# Substitutions in a nanobody directed at an Arthrobacter bambusae colicin immunity domain-containing protein

Target, a colicin immunity domain-containing protein from Arthrobacter bambusae: MVEFWWSSWIGSVAPYGVLLRLFVDRRLTADEFELVFLRLYKLDPTEWPPDLFDVLDTLFGDVDAYCADDGIRGEVGGIDADQLHQSAATALSRLEKLAG

Starting nanobody (the binder), numbered sequentially along the chain: EVQLVESGGGLVEAGGSLRLSCVASGLTNKIRIMAWFRQVPGQEREFVSHINLRDDSTYYADSVKGRFTISRDNAKNAMYLQMNELKPDDTAVYYCAASIGGSYLYVSPSDYDFWGQGTQVTVSS

Predicted starting complex, target first:
Amino acid sequence: MVEFWWSSWIGSVAPYGVLLRLFVDRRLTADEFELVFLRLYKLDPTEWPPDLFDVLDTLFGDVDAYCADDGIRGEVGGIDADQLHQSAATALSRLEKLAG
Amino acid sequence: EVQLVESGGGLVEAGGSLRLSCVASGLTNKIRIMAWFRQVPGQEREFVSHINLRDDSTYYADSVKGRFTISRDNAKNAMYLQMNELKPDDTAVYYCAASIGGSYLYVSPSDYDFWGQGTQVTVSS
């Protein structure tokens, strides 16, 4: 899933939409979503318009805060898988509205 | 691509102060955390302090807490380290580092994506 088989689409939001739908529909675990999203976002050189950047950057902040380990989550101010799922659903809704 | 340039290092007497600066350029809007590390020859890079660029929260290594202050100026894409009550043990090359994110504690060099070339701080006794 971190393969860039559509790297010719630099500047497209479609990879984020696909990934979000898979996760929102429970077809990915939170750990799988985190892994793929982090790689996609960190490798993406696109300078997005401000409203689209805000959607992706806000979601990235929650992915960054996600902690699967219950034992340390509170100490690092992290969020659990259900909280990440809610954030992803919100991000997907925002992206769909921007796409029109 | 992000470039980081440190300045402000130098020679100072024990008990003195220095202020380090780090200016970021390039595609900087994705940077979430900036940090200072330091390194003495023959040792690994040691975490000094970091600042979260989204909420300005800060964190310090125990060895510098109360003496060093990290801050930033968003308009200048700059981060600063105010170093007070300097000790000979603070002698090191100080590195600016930046991370897009995707880690938990941000106290390890591997948590950071971009690095400056370093600036020497020497504290004489």

However plausible, the structures and binding effects described here were computed, not measured.

## Trial 1. Asn29Asp and Leu105Asp

In the starting design, which served as the first lead, binder Asn29 in CDR1 rested against target Phe53, and Leu105 in CDR3 against target Val76. Replacing both with aspartate made no appreciable difference to predicted binding, and neither change was kept.

Asp29 stayed beside Phe53, whereas Asp105 found no stable partner. Binder Tyr104 shifted from target Cys67 to Ile72. The hydrophobic contact at position 105 therefore appeared dispensable.

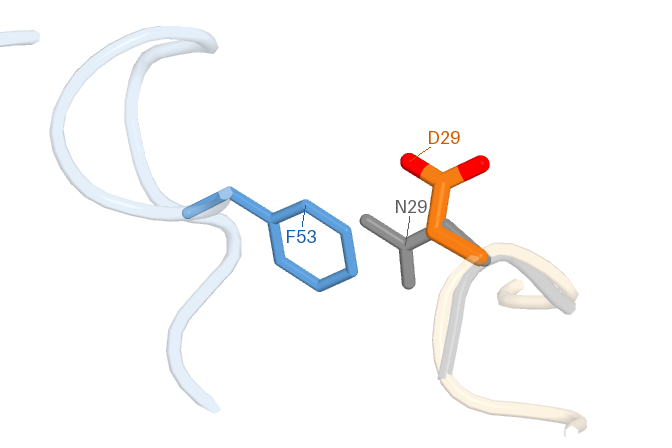
Asn29Asp beside target Phe53, with the old side chain in gray, the new one in orange and target residues in blue. Throughout, dashed lines are the polar contacts of just the one model drawn; the text follows the consensus of the predictions, so the two can differ.

## Trial 2. Asn29Glu

The binder's Asn29, adjacent to target Phe53, was changed to the longer, acidic glutamate. With Asn29Glu, the modelled complex seemed just as tightly bound, and the current lead was retained.

Glu29 preserved the Phe53 contact and added none. With no salt bridge formed, its charge presumably had little to contribute.

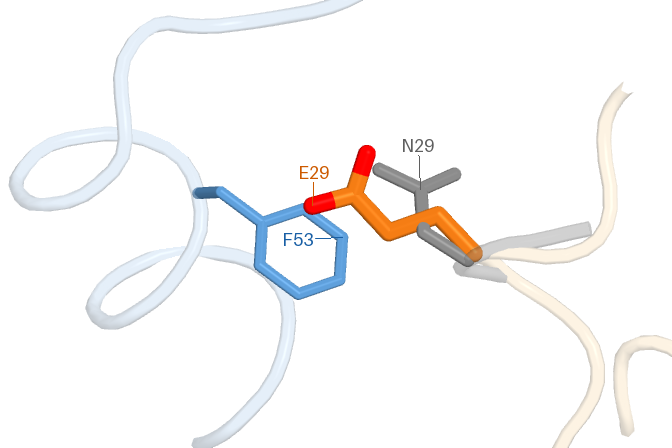
Asn29Glu with target Phe53.

## Trial 3. Asn29Trp

Asn29Trp placed a large aromatic side chain at the same binder position, next to target Phe53. After this swap, the binder was predicted to bind much like the current lead, so tryptophan was not adopted.

Trp29 touched both Phe53 and target Glu47, but binder Leu27 lost its own contact with Glu47. One contact may simply have replaced another.

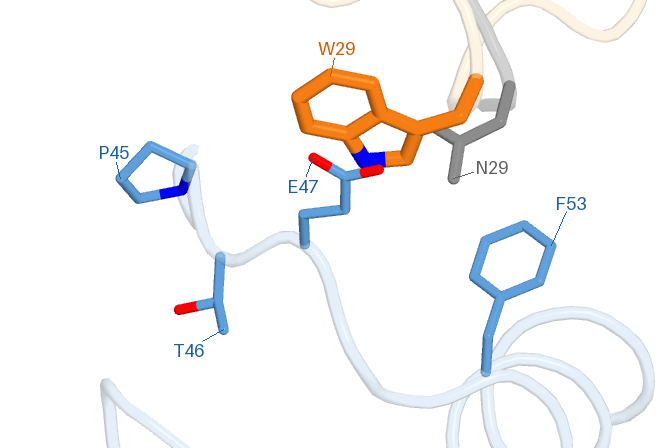
Asn29Trp with target Pro45, Thr46, Glu47 and Phe53.

## Trial 4. Leu27Asp and Arg32Gln

Both substitutions lay in CDR1. Binder Leu27 had leaned on target Glu47, while Arg32 had formed a salt bridge with target Asp57, hydrogen-bonded to its backbone and touched Phe60. Incorporating Leu27Asp and Arg32Gln reduced predicted affinity, and the pair was discarded.

The variant could not be placed on the target with confidence. Neutral glutamine cannot form a salt bridge, and Asp27 might have been repelled by Glu47, but these possible causes were not separated.

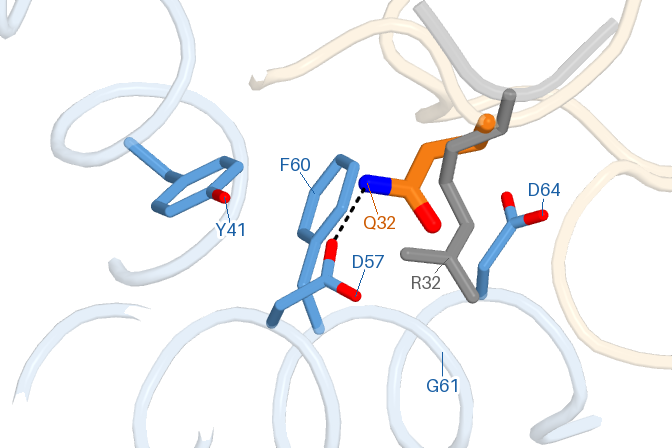
Arg32Gln with target Tyr41, Asp57, Phe60, Gly61 and Asp64.

## Trial 5. Leu27Tyr and Gly101Asp

Binder Leu27 contacted target Glu47, and the backbone of Gly101 in CDR3 hydrogen-bonded to target Lys42. With Leu27Tyr and Gly101Asp, the binder was expected to bind about as well as before, leaving the current lead unchanged.

Tyr27 reached target Thr46 as well as Glu47. Asp101 formed a salt bridge with Lys42 but also lay near the like charge of target Asp64, which lost its hydrogen bond to binder Tyr106. The gains and losses may have cancelled.

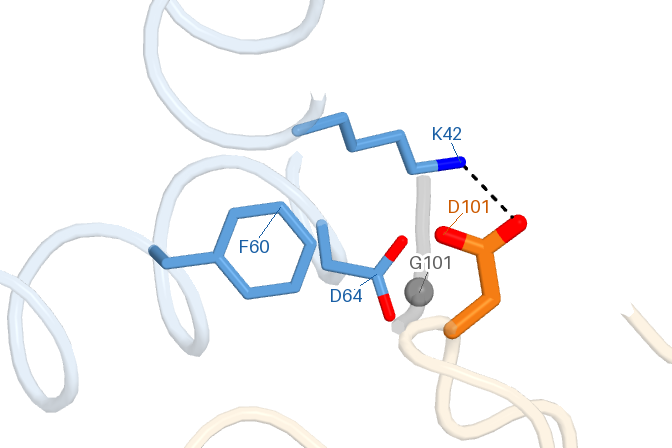
Gly101Asp with target Lys42, Phe60 and Asp64.

## Trial 6. Lys30Ser and Gly101Ser

Binder Lys30 in CDR1 lay along target Tyr41 and hydrogen-bonded to the backbone of both Tyr41 and Asp44, while Gly101 bonded through its own backbone to target Lys42. Serine at both positions made the binder bind worse in the prediction, and the variant was set aside.

No reliable binding arrangement emerged. Serine was probably too short to reach the backbone groups that lysine had engaged, although Gly101Ser could also have contributed.

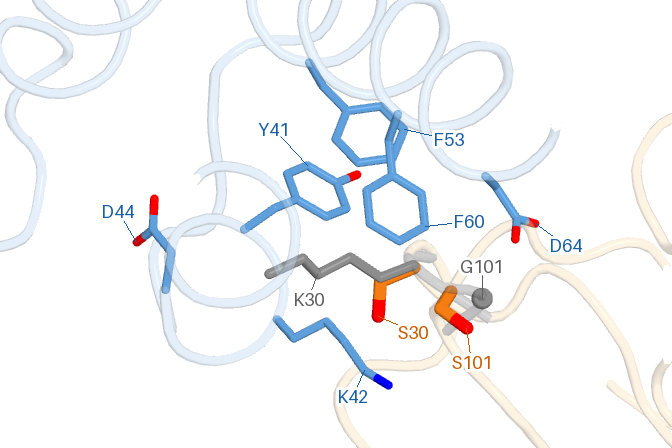
Lys30Ser and Gly101Ser, with the variant superimposed on the earlier design's pose, shown with target Tyr41, Lys42, Asp44, Phe53, Phe60 and Asp64.

## Trial 7. Ile100Phe and Gly102Asp

In the binder's CDR3, Ile100 sat against the helical target residues Tyr41, Lys42 and Phe60, and the Gly102 backbone hydrogen-bonded to target Asp64. With Ile100Phe and Gly102Asp, the modelled complex seemed far more tightly bound, and this variant became the current lead.

Phe100 had the same partners as isoleucine, and Asp102 kept the backbone bond despite bringing a like charge near Asp64. Binder Ser103 gained a further hydrogen bond and close contact with Asp64, while Leu27 moved from target Glu47 to Pro45. The Arg32 contact with Phe60 and the Gly101 bond to Lys42 were lost. A phenyl ring may have fitted better between the target's aromatic residues, but neither substitution was tested alone.

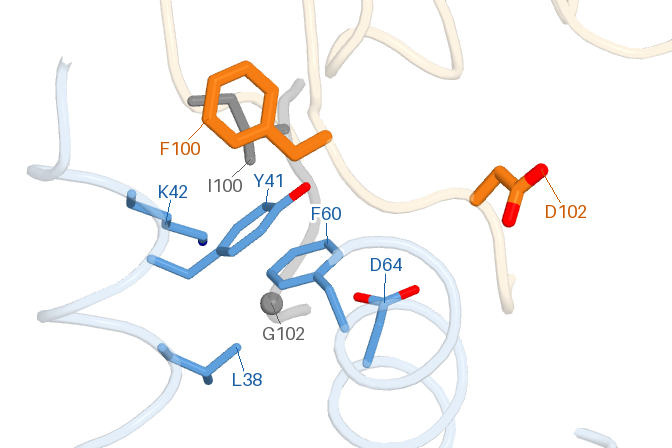
Ile100Phe and Gly102Asp with target Leu38, Tyr41, Lys42, Phe60 and Asp64.

## Trial 8. Ser103Tyr and Tyr104Trp

In the current lead, binder Ser103 touched and hydrogen-bonded to target Asp64 and Ala65. Its CDR3 neighbor Tyr104 bonded to the Ala65 backbone and lay against target Val76. Swapping in Ser103Tyr and Tyr104Trp gave a stronger predicted binder, and both were carried forward.

Tyr103 retained the backbone bond to Asp64, contacted Ala65 and target Gly78, and hydrogen-bonded to the Gly78 backbone. Trp104 bonded to the Asp64 backbone and spread across target Ala65, Cys67, Val76, Gly77 and Gly78. Small residues leave the main chain accessible, which plausibly suited broad rings bearing hydrogen-bond donors. The gain belonged to the pair.

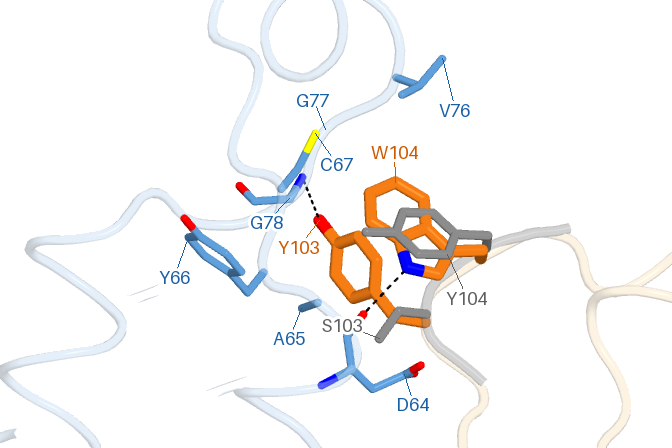
Ser103Tyr and Tyr104Trp with target Asp64, Ala65, Tyr66, Cys67, Val76, Gly77 and Gly78.

## Trial 9. Asn29Phe and Tyr103Leu

Binder Asn29 bordered target Phe53, and Tyr103 covered target Ala65 and Gly78 while hydrogen-bonding to Asp64 and the Gly78 backbone. Incorporating Asn29Phe and Tyr103Leu sharply reduced predicted affinity, so the current lead stood.

The model gave no dependable placement. Position 29 had earlier accepted tryptophan, which made loss of the tyrosine ring and hydroxyl the likelier cause. Serine had also been workable at position 103, however, so leucine itself may have fitted poorly, and an effect of Phe29 was not excluded.

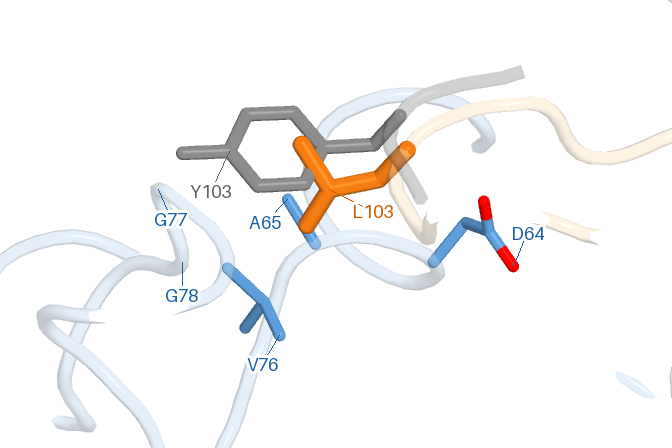
Tyr103Leu with target Asp64, Ala65, Val76, Gly77 and Gly78.

## Trial 10. Asn29Val and Gly101Tyr

Binder Asn29 contacted target Phe53, whereas Gly101 now only grazed target Phe60 and Asp64. With Asn29Val and Gly101Tyr, the binder was computed to bind far worse, and neither was retained.

The bound arrangement was again uncertain. Aspartate had been tolerated at position 101 in an earlier lead, but a bulky ring might have crowded the loop against the target. The branched Val29 could also have disturbed CDR1.

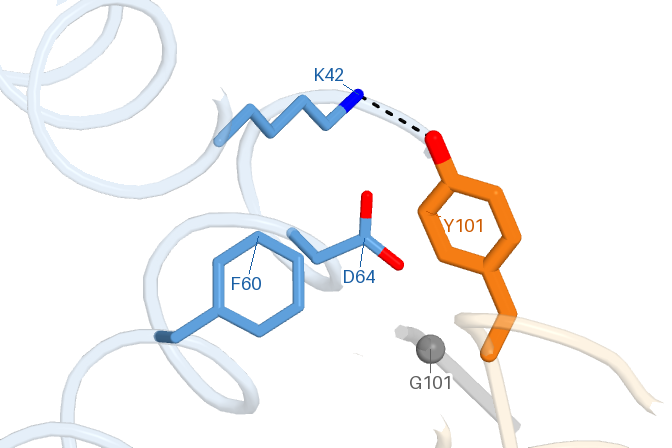
Gly101Tyr with target Lys42, Phe60 and Asp64.

## Trial 11. Lys30Arg

Lys30Arg preserved the charge of a binder residue that lay on target Tyr41 and hydrogen-bonded to the Tyr41 and Asp44 backbone. The substitution made the binder bind better in the prediction, and the variant became the current lead.

Arg30 kept those interactions, added a hydrogen bond to the backbone of target Thr46 and made contact with Trp48. Its flat guanidinium group can donate hydrogen bonds in several directions, which probably suited the exposed carbonyls of this target loop.

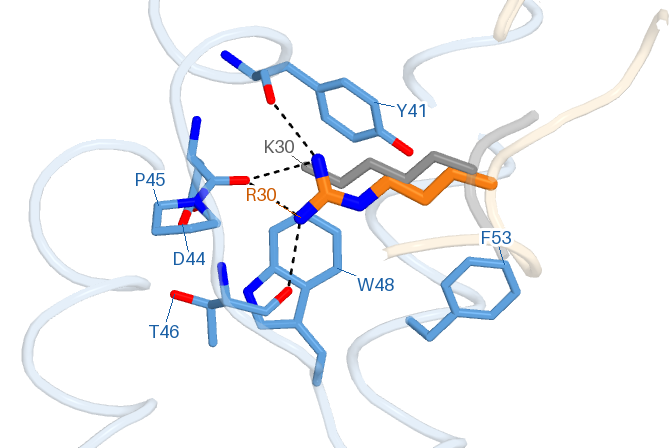
Lys30Arg with target Tyr41, Asp44, Pro45, Thr46, Trp48 and Phe53.

## Trial 12. Phe100Pro and Asp102Ser

In the current lead, binder Phe100 nestled against target Tyr41 and Phe60, and Asp102 made a backbone hydrogen bond to target Asp64 with their charges close together. With Phe100Pro and Asp102Ser, the modelled complex seemed far more loosely bound, and both were rejected.

Pro100 touched target Lys42 and Phe60 but not Tyr41. Ser102 kept the backbone bond without the like charge. Binder Tyr103 gained contact with target Val76 and a bond to the Gly77 backbone, while Trp104 lost contact with Gly77. Proline's smaller surface and constrained backbone offered a plausible explanation, although Asp102 might have helped in a way the contacts did not reveal.

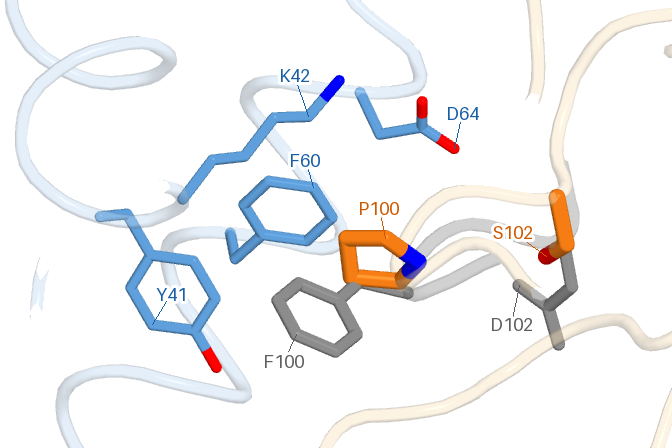
Phe100Pro and Asp102Ser with target Tyr41, Lys42, Phe60 and Asp64.

## Trial 13. Trp104Val

Binder Trp104 hydrogen-bonded to the backbone of target Asp64 and covered Ala65, Cys67 and Val76 through Gly78. Swapping in valine yielded a weaker predicted binder, so tryptophan was kept.

Val104 made no persistent contact with the target, and a new contact between binder Tyr103 and target Val76 evidently did not compensate. Hydrophobicity alone seemed insufficient without the reach and hydrogen bonding that tyrosine and tryptophan had provided.

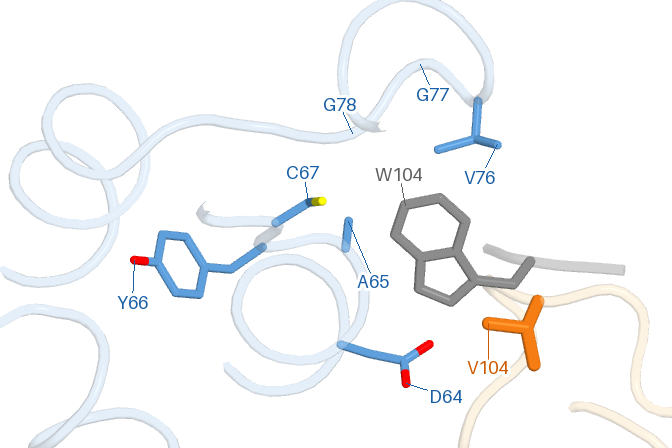
Trp104Val with target Asp64, Ala65, Tyr66, Cys67, Val76, Gly77 and Gly78.

## Trial 14. Arg32Ser

Binder Arg32 engaged the helical target residue Asp57 through a salt bridge and a hydrogen bond to its backbone. Incorporating Arg32Ser greatly lowered predicted affinity, and the current lead was unchanged.

Ser32 had no lasting partner on the target. Because no other contact changes were seen, the loss most likely reflected removal of the long, positive side chain that reached Asp57.

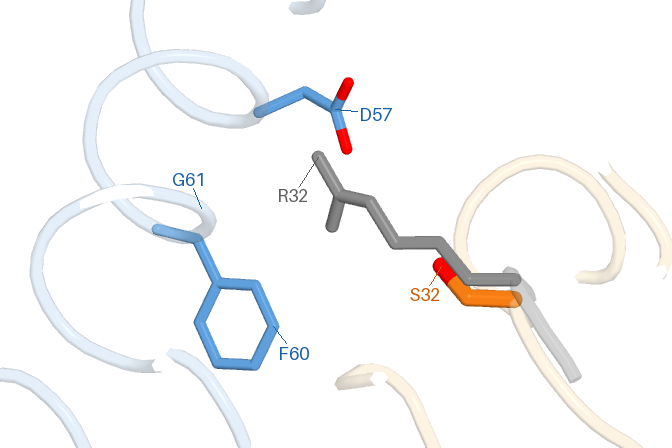
Arg32Ser with target Asp57, Phe60 and Gly61.

## Trial 15. Arg32Thr

The same binder arginine, paired with target Asp57, was replaced by threonine. In this case, the binder was expected to bind far worse, and Arg32 was retained.

Thr32 likewise failed to engage the target stably. In CDR3, Tyr103 exchanged its close contact with target Gly77 for one with Val76 and bonded to the backbone of both, while Trp104 lost Gly77 and Gly78. Together, the serine, threonine and earlier glutamine variants suggested that a neutral polar group could not replace arginine here.

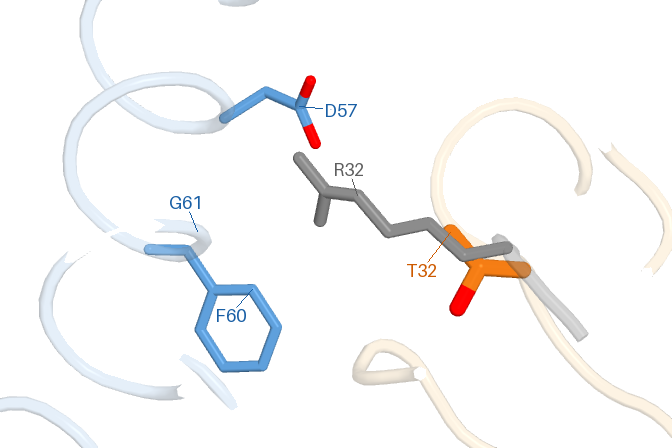
Arg32Thr with target Asp57, Phe60 and Gly61.

## Trial 16. Asn29Arg and Arg30Lys

Binder Asn29 touched target Phe53, while Arg30 contacted target Tyr41 and Trp48 and hydrogen-bonded to the backbone of Tyr41, Asp44 and Thr46. Asn29Arg with Arg30Lys made predicted binding far worse, and the pair was not kept.

Arg29 contacted target Glu47 and Phe53 and bonded to the Trp48 backbone. Lys30 retained the Tyr41 and Asp44 interactions and touched Phe53, but lost Thr46 and Trp48. Undoing Lys30Arg probably explained part of the decline. Arg29 may have added to it, although its new contacts did not show why.

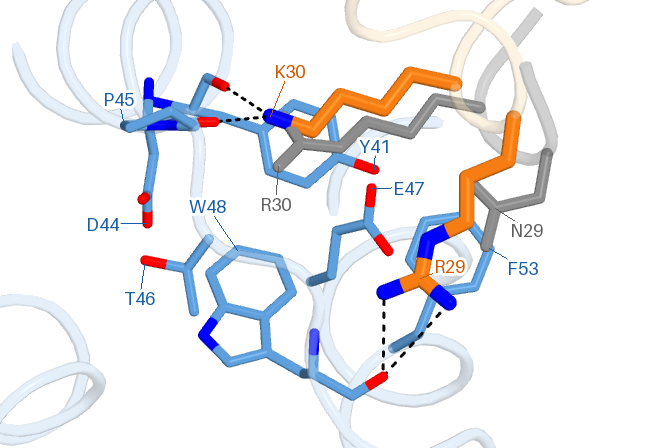
Asn29Arg and Arg30Lys with target Tyr41, Asp44, Pro45, Thr46, Glu47, Trp48 and Phe53.

## Final design and target preferences

The best design came from trial 11 and carried Lys30Arg, Ile100Phe, Gly102Asp, Ser103Tyr and Tyr104Trp. It was predicted to bind far better than the starting nanobody, with a confidently modelled interface.

Final sequence: EVQLVESGGGLVEAGGSLRLSCVASGLTNRIRIMAWFRQVPGQEREFVSHINLRDDSTYYADSVKGRFTISRDNAKNAMYLQMNELKPDDTAVYYCAASFGDYWLYVSPSDYDFWGQGTQVTVSS

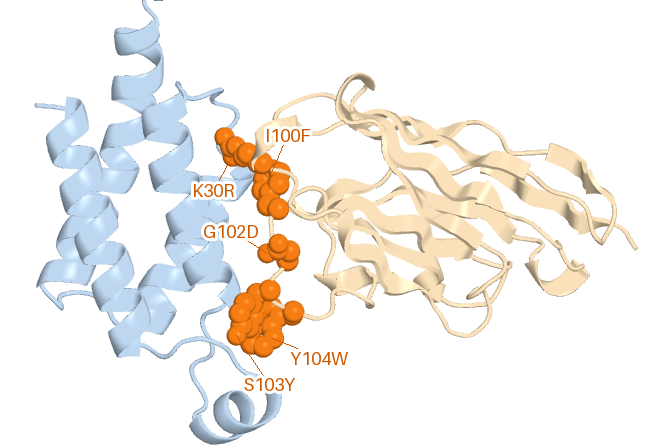
The whole final complex, with the target in pale blue, the binder in pale orange and side chains that differ from the start as orange spheres.

In CDR1, the predictions favored arginine at binder position 30, for the target backbone at Tyr41, Asp44 and Thr46, and at position 32, for target Asp57. In CDR3, they favored Phe100 against target Tyr41 and Phe60, accompanied by Asp102, whose backbone bonded to target Asp64. They also favored Tyr103 and Trp104, large rings able to donate hydrogen bonds, over the target surface around Ala65 and Gly78. The final interface further included salt bridges from binder Arg54 to target Asp57 and from binder Asp113 to target Lys42, and a hydrogen bond from binder Tyr106 to target Asp64, although these binder residues were never varied.

Some substitutions at binder positions 27, 29 and 105 were tolerated, without predicted benefit. The predictions argued most directly against short neutral residues at position 32 and valine at 104. Paired changes also counselled caution with serine at 30, proline at 100, tyrosine at 101, leucine at 103 and arginine at 29.